User: A glutamate lies beside leucine and isoleucine side chains in a helical site on the serine-protein kinase rsbW from Nocardia. How does this 89-residue minibinder meet that site?

Target: MTTTRPSGLESPASRLELDFPATPDQLAEVRHTMQRWLAQCPLDERQAYDVLLAVGEACTNAIEHGHRGDGGTIRLRAVRDDAHLSITVADHGRWKAPDPSPDPMRGRGMAIIRALIPEVEVTISGSGTTVDMRLPLAHGRPTG

Starting design: PPLEGVEAERVAEDRVRIRARDAEVVLPREDAEDFLYLMQVVVRNAGGSTPAEMRFLFDKVEALFADLPEETRAQMRAVFDRLVEYLAQ

A model of the two together, with the target as the first chain:
Amino acid sequence: MTTTRPSGLESPASRLELDFPATPDQLAEVRHTMQRWLAQCPLDERQAYDVLLAVGEACTNAIEHGHRGDGGTIRLRAVRDDAHLSITVADHGRWKAPDPSPDPMRGRGMAIIRALIPEVEVTISGSGTTVDMRLPLAHGRPTG
Amino acid sequence: PPLEGVEAERVAEDRVRIRARDAEVVLPREDAEDFLYLMQVVVRNAGGSTPAEMRFLFDKVEALFADLPEETRAQMRAVFDRLVEYLAQ
Repeated sequence: MTTTRPSGLESPASRLELDFPATPDQLAEVRHTMQRWLAQCPLDERQAYDVLLAVGEACTNAIEHGHRGDGGTIRLRAVRDDAHLSITVADHGRWKAPDPSPDPMRGRGMAIIRALIPEVEVTISGSGTTVDMRLPLAHGRPTG
Repeated sequence: PPLEGVEAERVAEDRVRIRARDAEVVLPREDAEDFLYLMQVVVRNAGGSTPAEMRFLFDKVEALFADLPEETRAQMRAVFDRLVEYLAQ
């Protein structure tokens, strides 16, 4: 699907779309791209760091648990509006039958994501796993 | 998996010593595993982070260790600070 972007609009920073191979060597470039995009958003530095770290953990989980580092594609989508930033990290890895005993390393990554991001939803399907993250944008204005 | 600049050694059945340079802490095994994982997260993200940002992460997740004594948490922070210094060089 081709994306048509209107010329001259101020909202070129309202959406980020990245597709990249599910390999660890991609993480540094993805981080830098995300960091540059977040710098254009109305976020304070702490929010931007929280998002960057949570996205990194979600991508690491996708590489380690969905694709085993040797195949597939990760889709990173970020969308902001006046009130919220929404981020999706999705993989198309082959889903493995659930391990009846939880993997502590996988659980710890999610614990960190949930400590940093107020709303997190994980969706697991036959075609892969999606981590949806949502946070309010900093909006307070001092009355004055 | 071992972290550069950080050593971990089992010192009793359920106690692990974690050391970075001149700082160390002895933790129950599960807390040690959680702390080591946190440090791995910091290492993976160090290329785009300032030392201050890394220390903010520790502040946000310190609640995961709230059942540990205050002195132990202070020792954890000292170990964490040494890792941050190592990554900044």

Expert: Every structure and outcome here is a computed prediction, and none comes from an assay. The glutamate is target E57. From the binder's first helix, Y37 hydrogen bonds to it, R44 forms a salt bridge with it and V41 rests against it, while E33 and D34 pair with target R108. After a loop, the second helix sets binder L57 against target L53 and L116, and binder K60 against target D50.

User: What happens with E33->W and G47->Q?

Expert: The mutant scores about level with the starting design, so neither substitution is kept. Binder W33 trades the salt bridge to target R108 for packing against target P104, M105 and R108, and binder E30 takes up the charge pairing, which may compensate. In the loop, binder Q47 only grazes target R31.

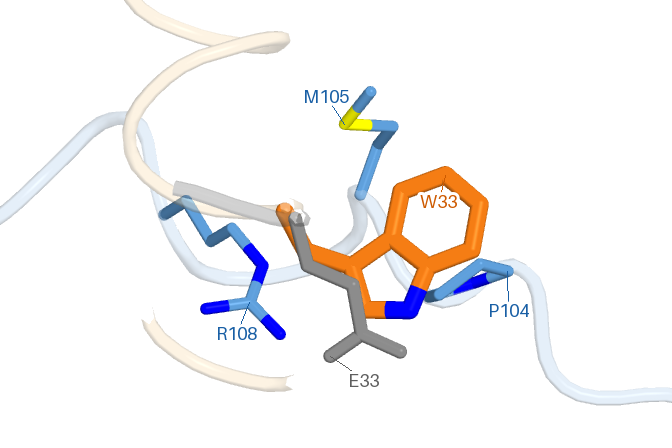
Binder E33->W beside target P104, M105 and R108, with the old side chain gray, the new one orange and target residues blue. Each close-up shows one of several predicted models, with close polar atoms joined by dashes; the text follows the consensus of the predictions, so the two can differ.

User: And V41->Y with N45->Q?

Expert: This mutant is less likely to bind, by the model, than the starting design. Binder V41 originally fits against target E57 and I112, while binder N45 hydrogen bonds to target R31 and touches L53. No reliable pose emerges for the mutant, so crowding by the larger side chains is only a guess.

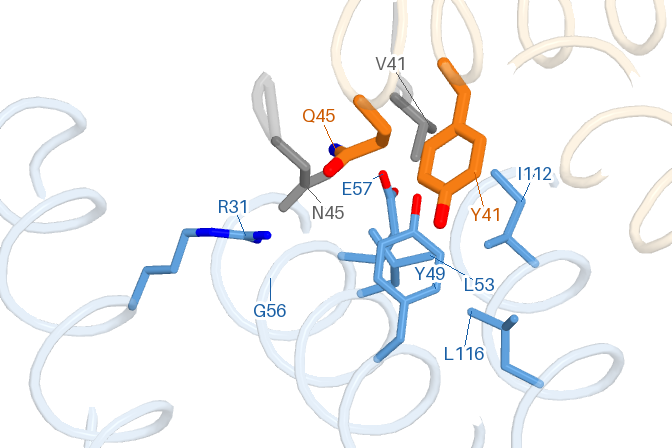
Binder V41->Y and N45->Q with target R31, L53, E57 and I112.

User: How about D34->P and Y37->F?

Expert: The pair underperforms the starting design in silico, and its placement on the target is uncertain. Proline removes the charge that binder D34 offers target R108 and tends to disturb helices. Phenylalanine lacks the hydroxyl that binder Y37 offers target E57. Either change could be responsible.

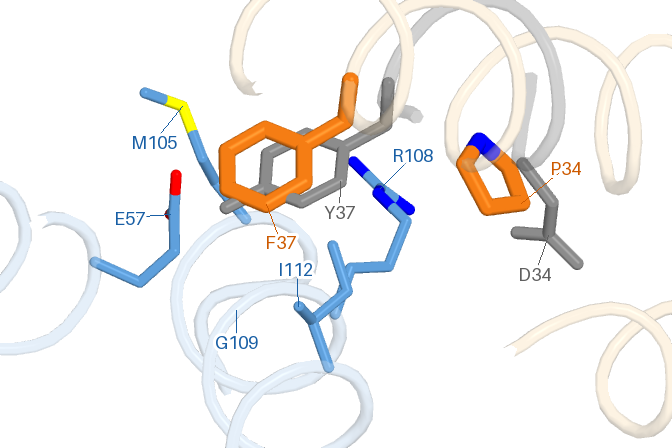
Binder D34->P and Y37->F with target E57, R108 and I112.

User: In the second helix, what do E53->L and L57->K do?

Expert: The mutant scores below the starting design, with no dependable pose to inspect. Beforehand, binder E53 leans on target Y49, and binder L57 on target L53 and L116. Placing a charged lysine between those leucines is plausibly costly, though the two effects are not separated.

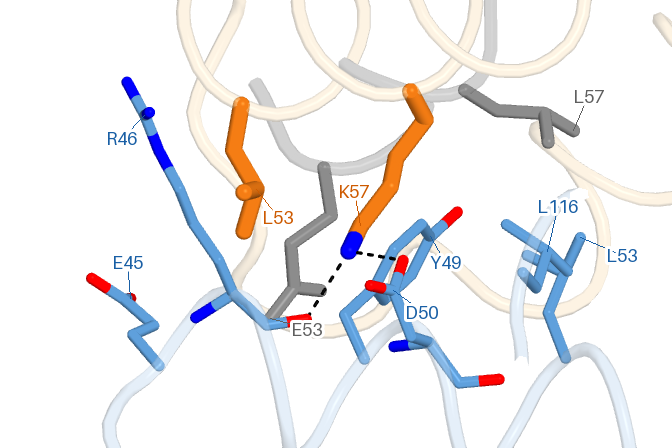
Binder E53->L and L57->K with target Y49, L53 and L116.

User: What about E33->D with E53->Q?

Expert: This mutant is predicted to bind more tightly and becomes the best design so far. The shorter binder D33 keeps the salt bridge to target R108. Binder Q53 still lies on target Y49, and now also touches target E45 and hydrogen bonds to its backbone, while binder L57 gains contact with target Y49. An amide can donate a hydrogen bond where a carboxylate cannot, which may help, but neither substitution is assessed alone.

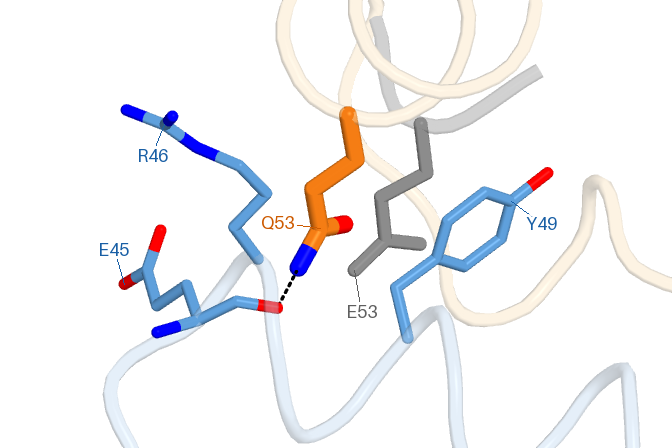
Binder E53->Q with target E45, R46 and Y49.

User: With those carried forward, what does G48->Y do?

Expert: It outperforms the best design so far by a large margin in silico and is kept. Binder G48 offers a backbone hydrogen bond to target Q35, whereas the tyrosine lies against target R31. An aromatic ring suits arginine's long, flat-ended side chain, so the loop probably gains a useful resting surface. Binder S49 also gains a hydrogen bond to target Y49, and binder E30 a salt bridge to target R108, although binder Y37, V41 and L57 each lose some packing.

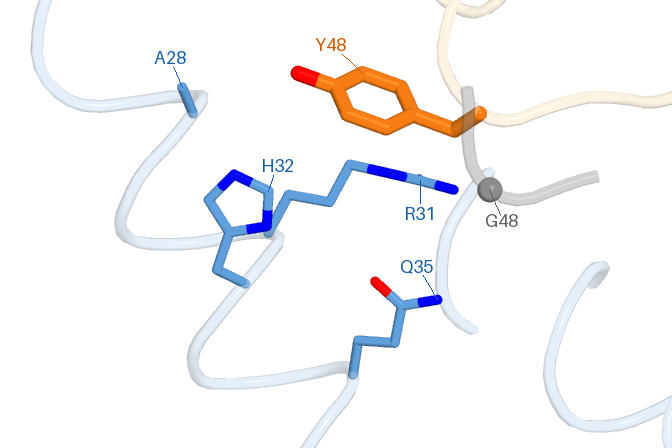
Binder G48->Y with target A28, R31, H32 and Q35.

User: How does Y37->F fare together with K60->W?

Expert: The mutant is predicted to bind far more weakly than the best design so far. Binder F37 keeps the ring's packing but loses the hydrogen bond to target E57. Binder W60 touches target R46, D50 and L116, with a hydrogen bond replacing the salt bridge to D50. Binder E30 and L64 lose contacts too. The added bulk seems a poor exchange for the original partners of these target acids.

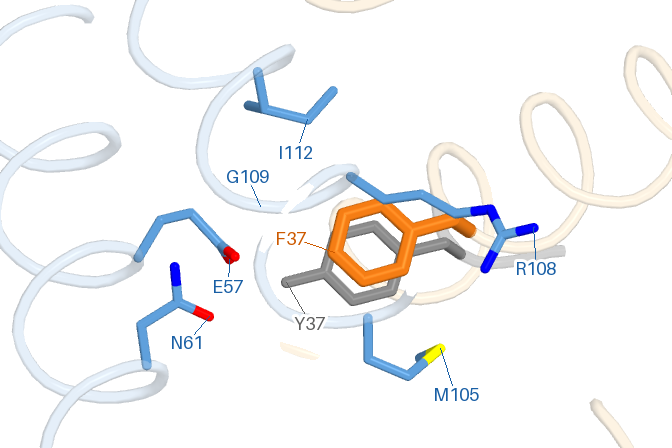
Binder Y37->F with target E57, M105, R108, G109 and I112.

User: And K60->F alone?

Expert: It scores far below the best design so far. Binder K60 pairs with target D50, despite the like charge of target R46 nearby. Phenylalanine touches target A115 instead, and the pose shifts: binder L38 and R44 gain packing, while binder E30 leaves target R108 and binder L64 leaves target A111. The lysine's salt bridge probably helps hold the second helix in place.

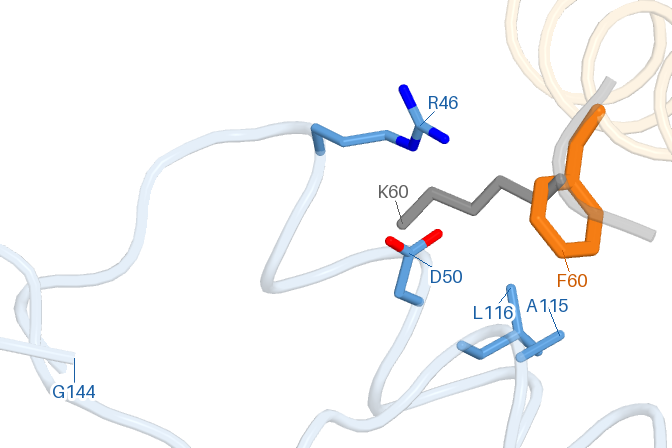
Binder K60->F with target R46, D50, A115 and L116.

User: In the loop, what comes of S49->L?

Expert: The mutant underperforms the best design so far in silico. Binder S49 both touches and hydrogen bonds to target Y49, and leucine gives that up for contact with target L53. A small polar side chain appears to suit this part of the loop better.

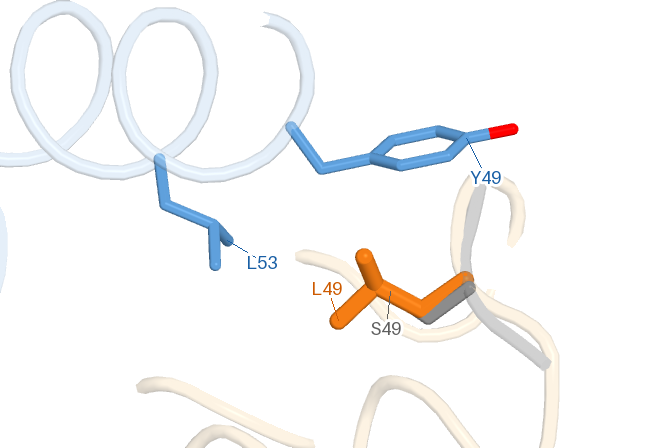
Binder S49->L with target Y49 and L53.

User: What does Q53->F give?

Expert: It is less likely to bind, by the model, than the best design so far, in which binder Q53 simply rests on target Y49. Phenylalanine reaches target E45 and R46 as well. Elsewhere, binder V41 gains target I112 and binder Y37 loses target M105. The charged surroundings may favor a polar amide over a nonpolar ring.

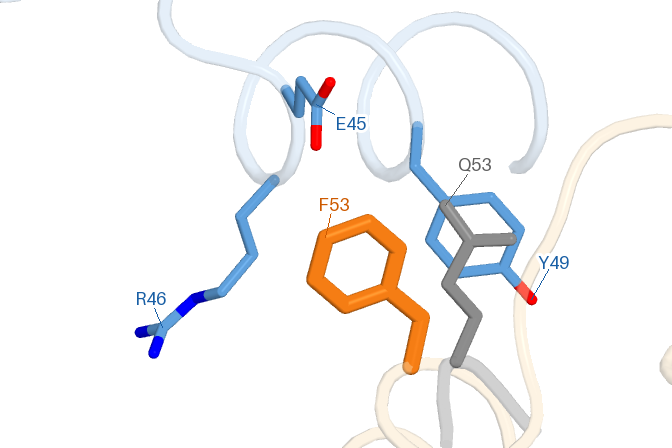
Binder Q53->F with target E45, R46 and Y49.

User: And Q53->M at the same position?

Expert: That also scores below the best design so far. Methionine likewise spreads from target Y49 onto E45 and R46, and binder D34, Y37 and V41 add packing. The contacts alone do not explain the drop, but both mutants fit a preference for a polar residue here.

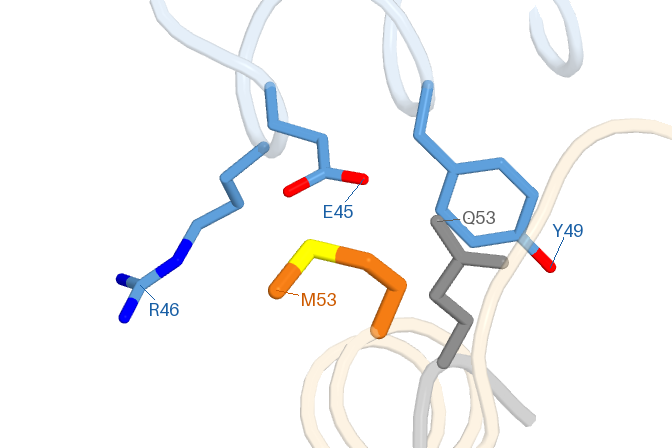
Binder Q53->M with target E45, R46 and Y49.

User: What about S49->I combined with L57->M?

Expert: The combination is predicted to bind more weakly and is dropped. Binder I49 touches target Y49 and L53 but cannot supply serine's hydrogen bond. Binder M57 keeps target L53 and loses L116, and binder E30 and D33 lose contacts with target R108. The cost could come from either substitution.

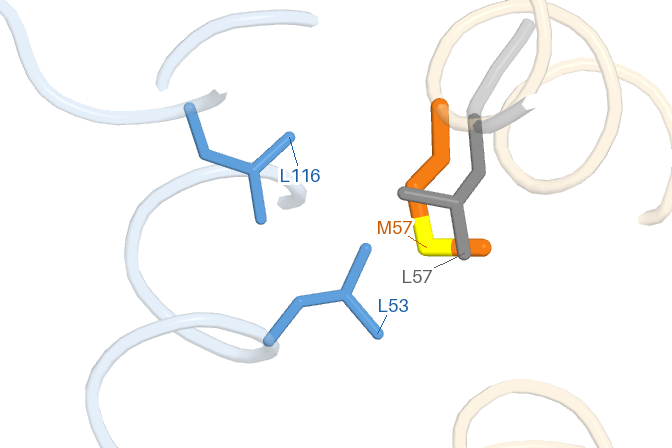
Binder L57->M with target L53 and L116.

User: How do D34->S and F56->H fare?

Expert: This mutant scores above the best design so far and takes its place. Binder S34 gives up a salt bridge and only brushes target R108. Binder H56 keeps phenylalanine's contact with target R46 and adds a hydrogen bond to target D50, while binder K60 gains target L116 and binder V61 gains target A115. A ring that can hydrogen bond plausibly suits this charged patch, though the gain belongs to the pair.

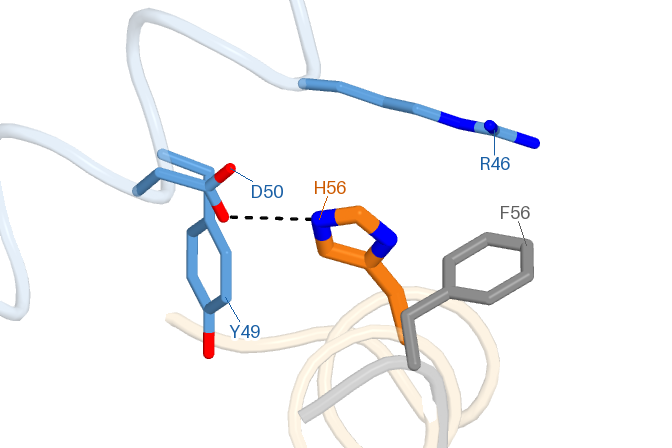
Binder F56->H with target R46, Y49 and D50.

User: From there, what happens with Y37->K and S49->T?

Expert: The mutant is far less likely to bind, by the model. Binder K37 forms a salt bridge with target E57 but loses tyrosine's packing against target E57 and I112, and binder E30 parts from target R108. Binder T49 preserves serine's contacts with target Y49. That points to the missing ring as the likelier cause, without isolating it.

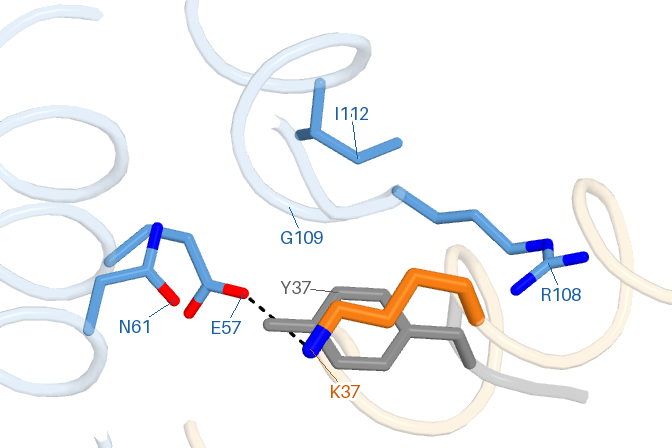
Binder Y37->K with target E57, R108, G109 and I112.

User: What is the effect of S49->F?

Expert: It underperforms the best design so far in silico. The ring touches target Y49, L52 and L53, but the hydrogen bond to target Y49 disappears and binder N45 loses target L53. Binder K60 and L64 gain some packing. As with leucine, nonpolar contact apparently fails to replace what the small hydroxyl side chain provides.

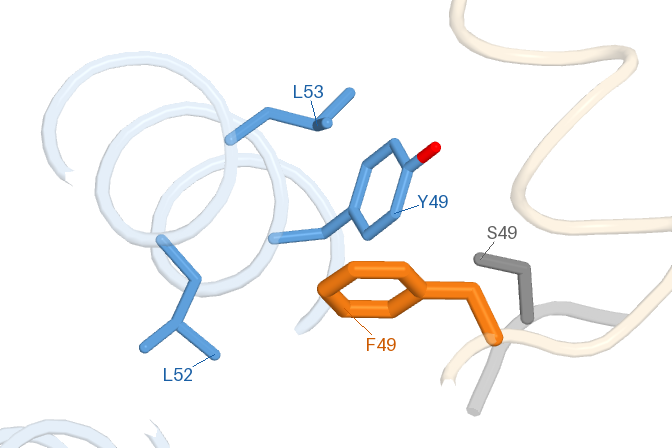
Binder S49->F with target Y49, L52 and L53.

User: And R44->P with Y48->T?

Expert: This mutant is predicted to bind far more weakly than the best design so far. Binder P44 loses the salt bridge to target E57, and binder T48 leaves target R31 and scarcely reaches Q35. The hydrogen bond from binder S49 to target Y49 goes too. Proline may also distort the helix, so there are several possible causes.

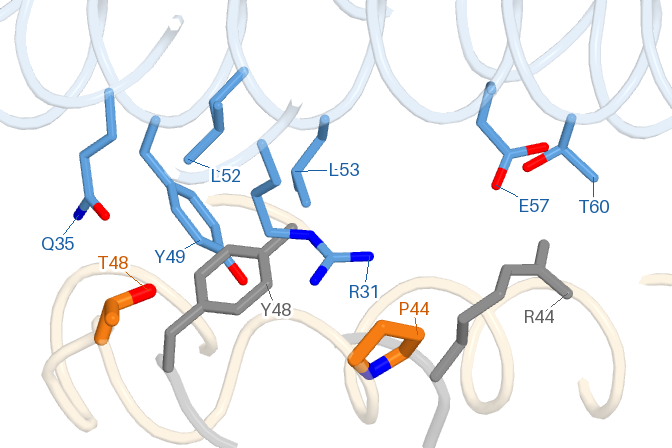
Binder R44->P and Y48->T with target R31, Q35, Y49 and E57.

User: What do Y48->F and H56->M do?

Expert: The mutant performs about as well in silico as the best design so far, which stays unchanged. Binder F48 still lies on target R31 and also reaches target Y49 and L52. Binder M56 keeps target R46 but loses the hydrogen bond to D50, and binder K60 and V61 lose packing. The tyrosine hydroxyl may be dispensable, or gains and losses may cancel.

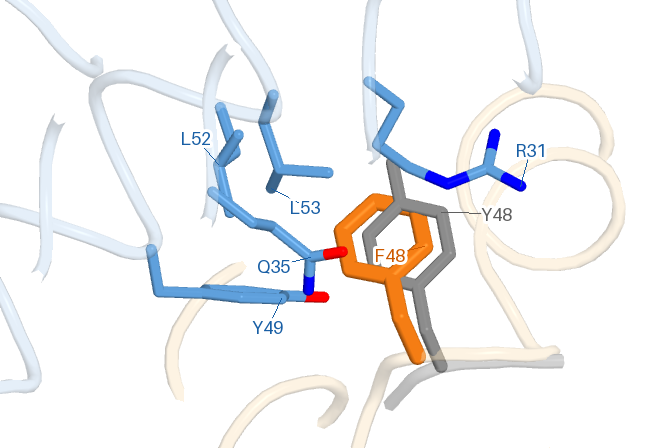
Binder Y48->F with target R31, Y49 and L52.

User: How about Y37->L?

Expert: It scores below the best design so far. Leucine touches target M105, R108 and I112, but loses G109 and both the packing and the hydrogen bond at target E57. Binder E30 also loses its salt bridge to target R108. Tyrosine seems to suit this spot by supplying a broad ring and a hydroxyl together.

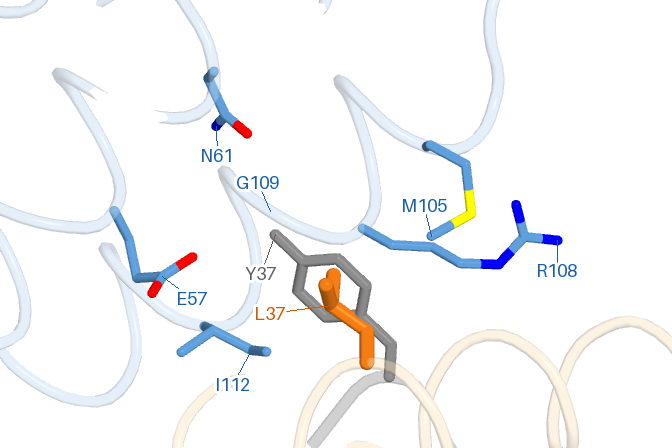
Binder Y37->L with target E57, M105, R108, G109 and I112.

User: What happens with D31->A?

Expert: The mutant is about as likely to bind, by the model, as the best design so far, and is not kept. Neither aspartate nor alanine at this first-helix position makes lasting contact with the target, which probably explains the indifference.

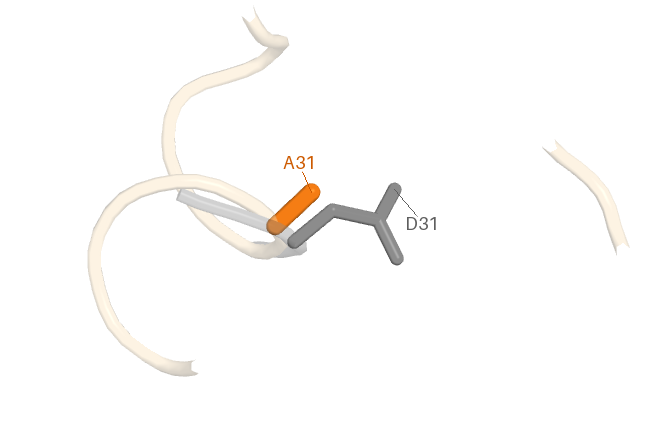
Binder D31->A, with no target residue near enough to be drawn.

User: Which design comes out best overall?

Expert: The design carrying E33->D, D34->S, G48->Y, E53->Q and F56->H does. It scores far above the starting design, and its interface is predicted with confidence.

Final design: PPLEGVEAERVAEDRVRIRARDAEVVLPREDADSFLYLMQVVVRNAGYSTPAQMRHLFDKVEALFADLPEETRAQMRAVFDRLVEYLAQ

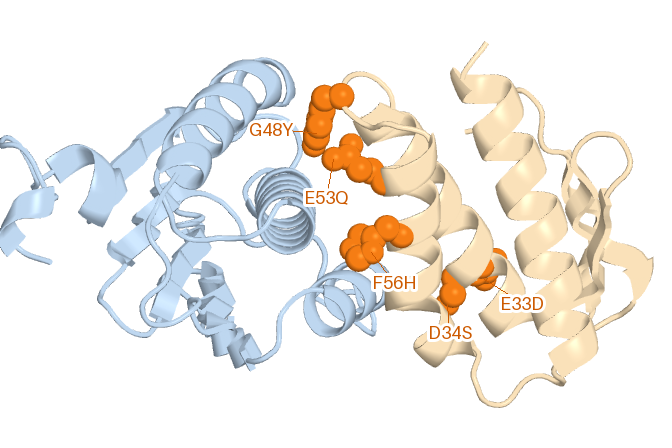
The whole final complex, with the target pale blue, the binder pale orange and side chains that differ from the start as orange spheres.

User: What does this target want from a binder?

Expert: The predictions favor a first helix built around target E57, with binder Y37 supplying a ring and a hydrogen bond, R44 a positive charge and V41 compact packing. Acids at binder positions 30 and 33 meet target R108, and another at 34 appears unnecessary. In the binder's loop, they favor an aromatic ring at 48 against target R31, the clearest gain from a single substitution, and a small hydroxyl side chain at 49 for target Y49.

Along the binder's second helix, they favor polar glutamine at 53, leucine at 57 against target L53 and L116, and lysine at 60 for target D50. Histidine suits binder position 56, though its own contribution is unresolved, and binder V61 and L64 cover target A111, I112 and A115.

The predictions argue against large nonpolar residues at binder positions 49 and 53, aromatic rings at 60, and replacing Y37. On the less direct evidence of paired substitutions, they also disfavor prolines in the first helix, larger residues at 41 and 45, and a charge at 57. Across this site, extra packing is generally predicted to be a poor trade for a well-placed polar side chain.